# Nanobody design against a predicted HicB-family nuclease

The target was a predicted nuclease of the RNase H fold, HicB family, from Acidaminococcaceae.

Target sequence: MKDINFYMNLDYPYEITPEEDSGYHAEIPLLPGCIAHGETEEEALQYLNVAKCEWISGMLERHIPIPQPPYKVISVSHNWKRTGR

Starting nanobody, numbered sequentially along the chain: QVQLQESGGGLVQAGGSLRLSCAASGRTSRIYGMGWFRQAPGKEREFVATIWLRHGRTYYTDSVKGRFTISRDNAKNTVYLQMNSLKPDDTAVYYCAALNPPYANILLPDAYDYWGQGTQVTVSS

Structure prediction before any mutation:
């Protein structure tokens, strides 16, 4: 069965955008409503990972299908400075 | 520590418009987002729209896109839901909700820490 660990190990593309006055917005477009804000890119991505976990857990609990990204393997490379996967 | 008060509900004919308001009071500096959920009889509370208070980003459920607009007035600690082209399926109690943390699954009620008492919207055919 696909559980929380299965989805958390998938490489979901994310978007990170600096805000006009300060901070960074982050979201996972394949997981609608999975969003975060941080004062740094690192903080925004850390919060996005928490939001991802909550998003997936909430949908599993409700038996709502969870979309999968094109790639299943988490990259071993760092991707914090680009539109990543 | 945050109180939310909705207003603006009522009875309207299909195709009509209503504007809901939600005023926040108390420790409003601790909320990052405000939005609206609705609950029709016999159904679960469902996401309608949310606005991120600091930067004004907005999110909508698909069935209201193009018809509903969420907006904010930070000076008044108030958000609005302008509802146009109303349909009988929009009939529900509309609840204002606020979320504290800077991250969420905004589609789920569980993400929201504060709730209003609700305002009835009834759309007649």
């Amino acid at each position: 069965m696909k559980d929380i660990n299965f989805y958390m190990n998938l490489d979901y593309p994310y978007e990170i955008t600096p805000e006009e006055d300060s901070g960074y917005h982050a979201e996972i477009p394949l997981l609608p409503g999975c969003i975060a804000h941080g004062e740094t890119e690192e903080e925004a991505l850390q919060y996005l990972n928490v939001a991802k976990c909550e998003w997936i857990s909430g949908m599993l609990e409700r038996h709502i299908p969870i979309p999968q990204p094109p790639y299943k393997v988490i990259s071993v490379s760092h991707n914090w400075k680009r539109t990543g996967r | 520590q945050v109180q939310l008060q909705e207003s603006g509900g009522g009875l309207v004919q299909a195709g009509g418009s209503l504007r809901l308001s939600c005023a926040a009071s108390g420790r409003t500096s601790r909320i990052y987002g405000m939005g609206w959920f609705r609950q029709a009889p016999g159904k679960e509370r469902e996401f309608v729209a949310t606005i991120w208070l600091r930067h004004g980003r907005t999110y909508y459920t698909d069935s209201v896109k193009g018809r509903f607009t969420i907006s904010r007035d930070n000076a008044k600690n108030t958000v609005y839901l302008q509802m146009n082209s109303l349909k009988p399926d929009d009939t529900a109690v509309y609840y204002c909700a606020a979320l504290n943390p800077p991250y969420a699954n905004i589609l789920l009620p569980d993400a929201y820490d504060y709730w209003g008492q609700g305002t009835q919207v009834t759309v007649s055919s």

All structures and binding outcomes here were computed, not measured.

## Trial 1: Y103I + L107I + D110Y

Three mutations altered the binder's CDR3 loop. Tyr103 had packed against target Ala36, Tyr47 and Val50, Leu107 had touched target Pro32 and Gly33, and Asp110 had formed a salt bridge with target Arg62. Predicted affinity fell sharply, and no reliable bound structure emerged. Losing both an aromatic ring and a charge pair may have been costly, but the effects could not be separated.

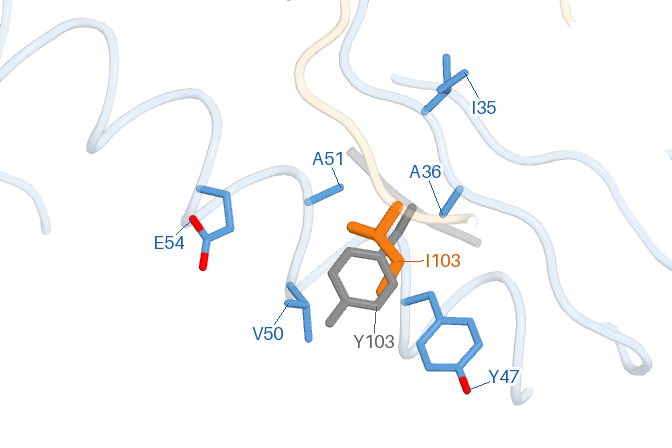
Y103I near target Ala36, Tyr47 and Val50, with the old side chain gray, the new one orange and target residues blue. The close-ups each come from a single predicted structure, whose polar contacts are dashed; the text follows the consensus of the predictions, so the two can differ.

## Trial 2: N105P

Binder Asn105, in CDR3, had hydrogen-bonded to and rested against Trp55 in a target helix. With proline there, predicted affinity rose, and the variant became the baseline. Pro105 gave up the hydrogen bond but packed against both Glu54 and Trp55. Its compact ring probably suited the helix surface and may have stiffened the loop.

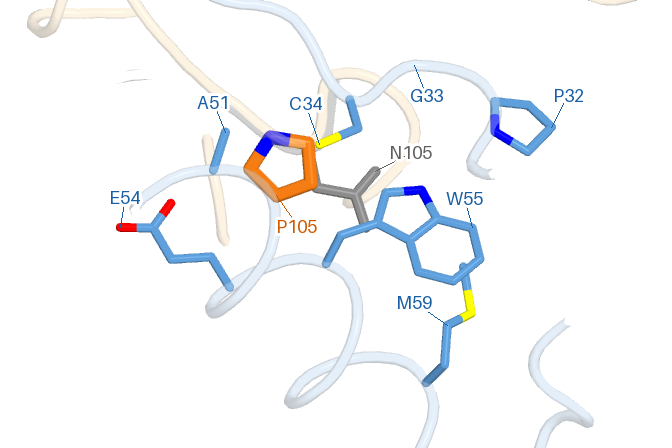
N105P beside target Ala51, Glu54 and Trp55.

## Trial 3: R54Y + A104S + L108R

Binder Arg54, in CDR2, had made a hydrogen bond to target Ser22 and a salt bridge to Glu39. In CDR3, Ala104 had paired backbones with target Ile35, and Leu108 had touched target Gly58. The variant came out far behind in the prediction. No dependable pose was available to explain why, although an arginine at 108 might have been repelled by nearby target Arg62.

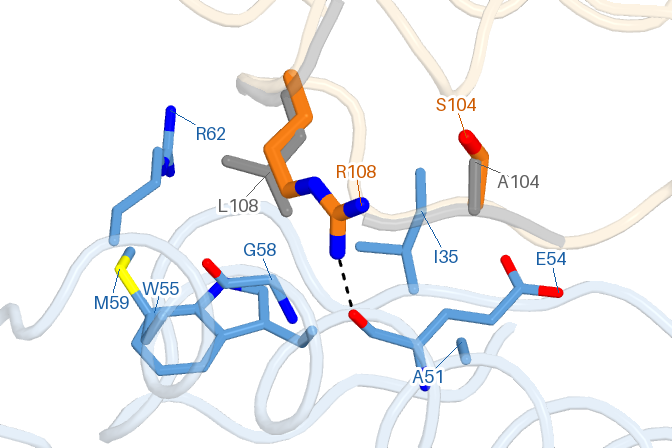
L108R and A104S near target Ile35, Trp55, Gly58 and Arg62.

## Trial 4: R54Y + L107M + D110W

These mutations replaced binder Arg54, the partner of target Ser22 and Glu39; Leu107, which touched target Pro32; and Asp110, which paired with target Arg62 close to the like-charged Glu61. Predicted affinity fell. Tyr54 lay against target His37, Met107 against Pro32 and Gly33, and Trp110 against Gly58 and Arg62. The new packing apparently failed to make up for two lost salt bridges, though no single mutation could be blamed.

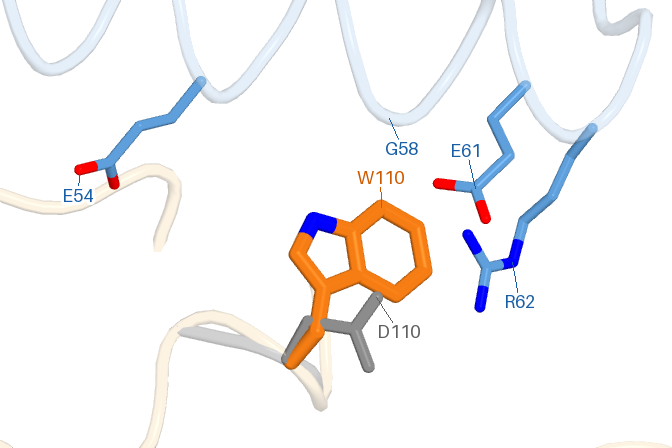
D110W beside target Gly58, Glu61 and Arg62.

## Trial 5: L107I + D110E

Two conservative mutations changed binder Leu107, which touched target Pro32, and Asp110, which paired with target Arg62. The variant came out ahead in the prediction and became the baseline. Ile107 packed against target Met59 instead, while Glu110 kept the salt bridge and remained near Glu61. A better hydrophobic fit or the longer reach of glutamate could have been responsible.

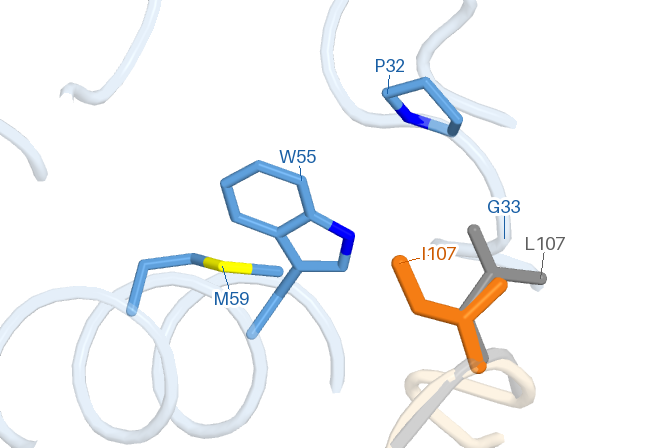
L107I among target Pro32, Gly33, Trp55 and Met59.

## Trial 6: G33A + N100T + I106V

The binder's Gly33 (CDR1) and Asn100 (CDR3) had no lasting contact with the target. Its Ile106 had made a backbone hydrogen bond to the target's Gly33 and packed against that residue and Ile35. Predicted affinity was essentially unchanged, and the baseline stayed. Val106 reproduced those contacts despite being one carbon smaller, while binder Ala33 and Thr100 made no steady ones.

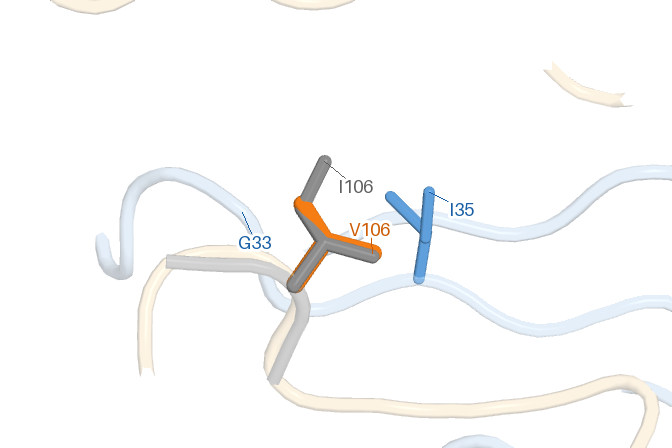
I106V beside target Gly33 and Ile35.

## Trial 7: N100T + I106V

This trial again replaced binder Asn100, which lacked a steady partner, and Ile106, which lay on target Gly33 and Ile35. The variant came out level in the prediction and was not kept. Val106 again preserved the contacts. Comparison with trial 6 suggested that G33A had made little difference.

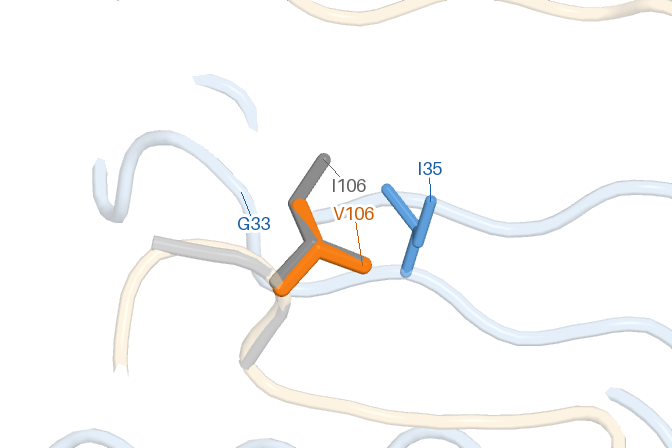
I106V next to target Gly33 and Ile35.

## Trial 8: L108T

Binder Leu108 had only grazed target Glu54, Trp55, Gly58, Met59 and Arg62. Predicted affinity fell steeply with threonine, so leucine stayed. Thr108 merely brushed Met59, and binder Glu110 no longer sat near target Glu61. Such light contacts did not fully explain the loss, but leucine may have shielded a broad patch of helix that a shorter, more polar side chain could not cover.

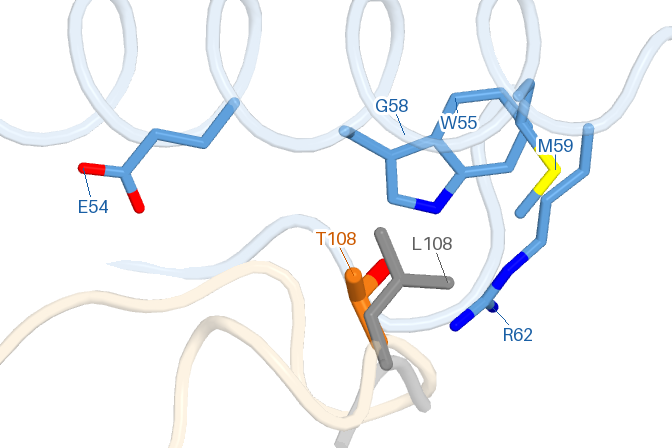
L108T facing target Trp55, Gly58, Met59 and Arg62.

## Trial 9: R30S + L99I + I106V

Neither binder Arg30 (CDR1) nor Leu99 (CDR3) had touched the target consistently, whereas Ile106 lay on target Gly33 and Ile35. Predicted affinity rose, and all three mutations entered the baseline.

Val106 kept the same contacts, and Ser30 and Ile99 made no lasting ones. Elsewhere, binder Arg54 gained a hydrogen bond to the backbone of target Ser22 and packing against His37, while binder Pro105 reached target Ala51. Since I106V had appeared in two neutral variants, R30S or L99I may have helped indirectly by adjusting the loops, but neither was tested alone.

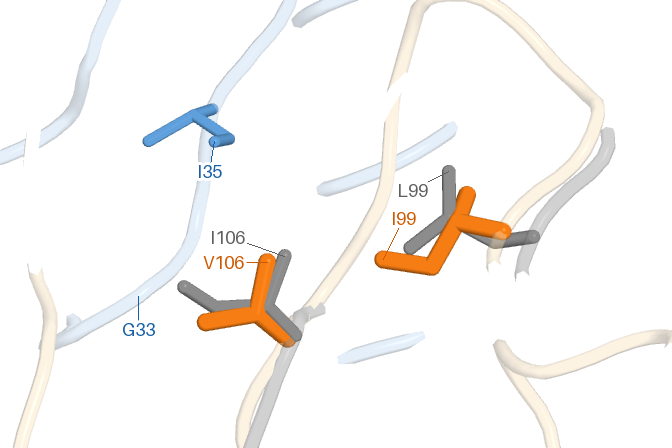
I106V and L99I, shown with target Gly33 and Ile35.

## Trial 10: V106A

Binder Val106 had packed against target Gly33 and Ile35 and paired backbones with the former. The alanine variant came out behind in the prediction. Ala106 kept its interactions with Gly33 but lost Ile35, and new contacts from binder Tyr32 and Tyr59 did not compensate. Valine and isoleucine both reached Ile35, suggesting that this site needed more hydrophobic bulk than a methyl group.

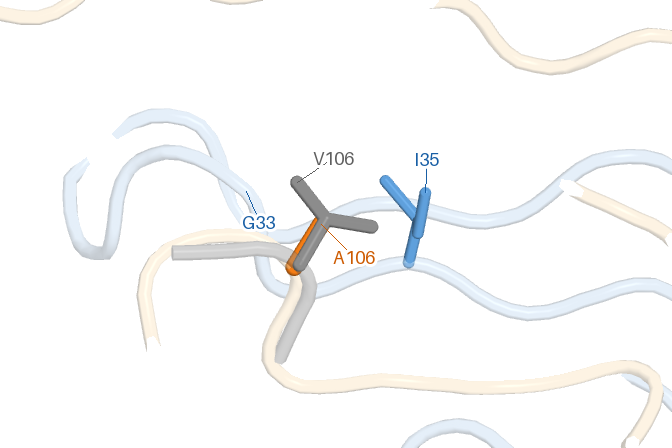
V106A beside target Gly33 and Ile35.

## Trial 11: R57K

Binder Arg57, in CDR2, had rested against His25 on a target strand. Predicted affinity held steady with lysine, and arginine was retained. Lys57 traded that packing for a salt bridge with target Glu27. The exchange was apparently about even, perhaps because exposed charges pair at the cost of their interactions with water.

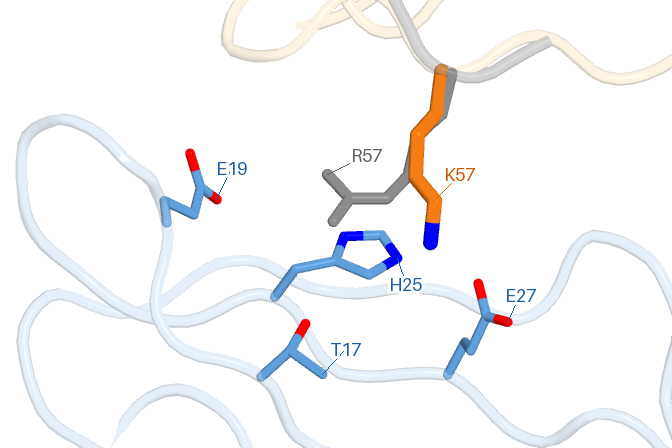
R57K near target Glu19, His25 and Glu27.

## Trial 12: P105H

Binder Pro105 had nestled against target Ala51, Glu54 and Trp55. Histidine put the variant far behind in the prediction. His105 kept only the Trp55 contact, and binder Leu108 shifted from Trp55 to Gly58 and Arg62. The larger ring probably fitted less well than either proline or asparagine, and proline's restraint on the backbone was lost too.

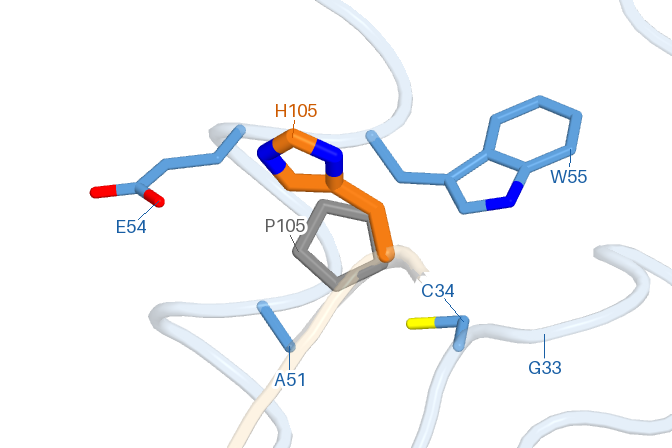
P105H beside target Ala51, Glu54 and Trp55.

## Trial 13: P102N

Binder Pro102, in CDR3, had paired backbones with target His37 and packed against His37 and Tyr47. Predicted affinity stayed about the same, as did the baseline. Asn102 preserved the backbone pairing and the Tyr47 contact, and replaced the His37 packing with another hydrogen bond to that residue's backbone. The main chain seemed to matter more here than the choice between these side chains.

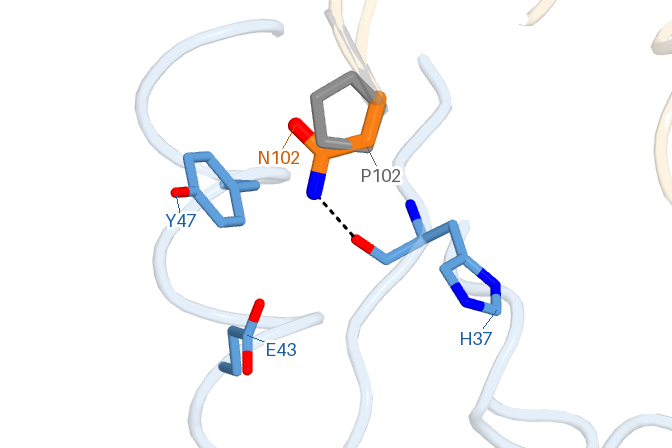
P102N near target His37 and Tyr47.

## Trial 14: A104G + P105F + I107L

Binder Ala104 had paired backbones with target Ile35, Pro105 had touched target Ala51, Glu54 and Trp55, and Ile107 had touched Trp55 and Met59. Predicted affinity fell a long way. Gly104 kept the hydrogen bond, and Phe105 spread across target Gly33, Glu54, Trp55 and Met59. However, Leu107 returned to target Pro32, and binder Leu108 left Trp55. A bulky ring may have displaced its neighbors in a more flexible loop, though the individual effects were unresolved.

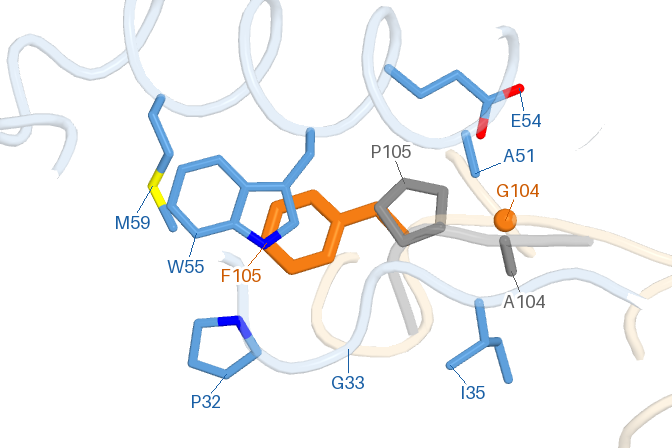
P105F and A104G near target Ile35, Glu54, Trp55 and Met59.

## Trial 15: P105L + V106N + E110L

Binder Pro105 had lain against target Ala51, Glu54 and Trp55, Val106 against target Gly33 and Ile35, and Glu110 had paired with target Arg62. The variant finished far behind in the prediction, without a credible bound pose. Enlarging position 105, making 106 polar and removing the charge at 110 were all plausible causes.

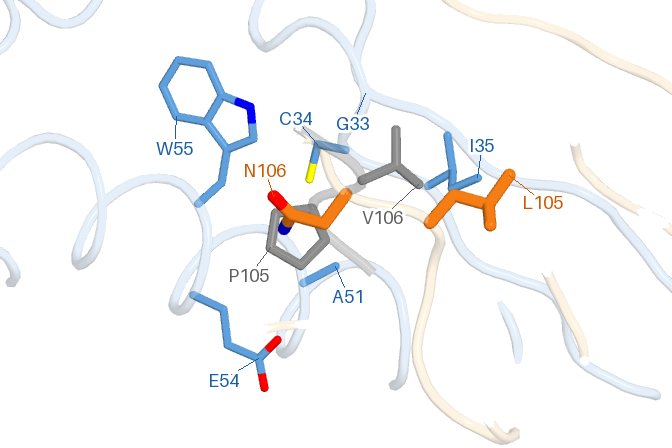
P105L and V106N near target Gly33, Ile35 and Trp55, with the variant laid onto the earlier design's pose.

## Trial 16: Y103L

Binder Tyr103 had packed against target Ala36, Tyr47, Val50 and Ala51. With leucine, predicted affinity fell heavily. Leu103 touched only Ala51 and Glu54, and binder Arg54 lost its contacts with the backbone of target Ser22 and with His37. The broad tyrosine ring probably seated the binder between strand and helix in a way leucine could not, consistent with the result for the isoleucine-containing variant in trial 1.

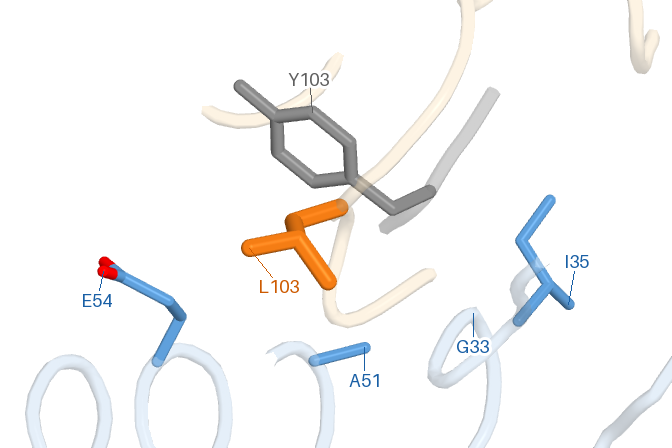
Y103L near target Ile35, Ala51 and Glu54, with the old binder laid onto the new pose.

## What the target wanted from a binder

The best design came from trial 9 and carried R30S + L99I + N105P + I106V + L107I + D110E. It came out far ahead of the start in the prediction, with a confidently modelled interface.

Final sequence: QVQLQESGGGLVQAGGSLRLSCAASGRTSSIYGMGWFRQAPGKEREFVATIWLRHGRTYYTDSVKGRFTISRDNAKNTVYLQMNSLKPDDTAVYYCAAINPPYAPVILPEAYDYWGQGTQVTVSS

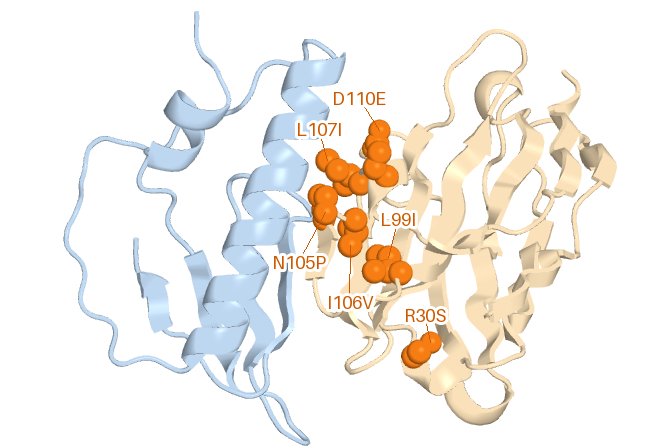
The final complex, with the target pale blue, the binder pale orange and side chains that differ from the start as orange spheres.

The predictions favored a CDR3 whose residues 102, 104 and 106 paired backbones with target His37, Ile35 and Gly33. On that framework, they favored tyrosine at 103 against target Tyr47 and Val50, compact proline at 105 against Trp55, valine or isoleucine at 106 against Ile35, and leucine at 108 over the helix. Isoleucine at 107, on target Trp55 and Met59, and glutamate at 110, paired with target Arg62, were favored as a pair. CDR2 added contacts, including binder Trp52 and Tyr59 on target Ile35 and binder Arg54 at target Ser22 and His37.

Lysine at 57 and asparagine at 102 were tolerated. The predictions argued against leucine at 103, bulky residues at 105, alanine at 106 and threonine at 108. Variants that removed the acid at 110 or the arginine at 54 also had lower predicted affinity, although always in combination with other mutations.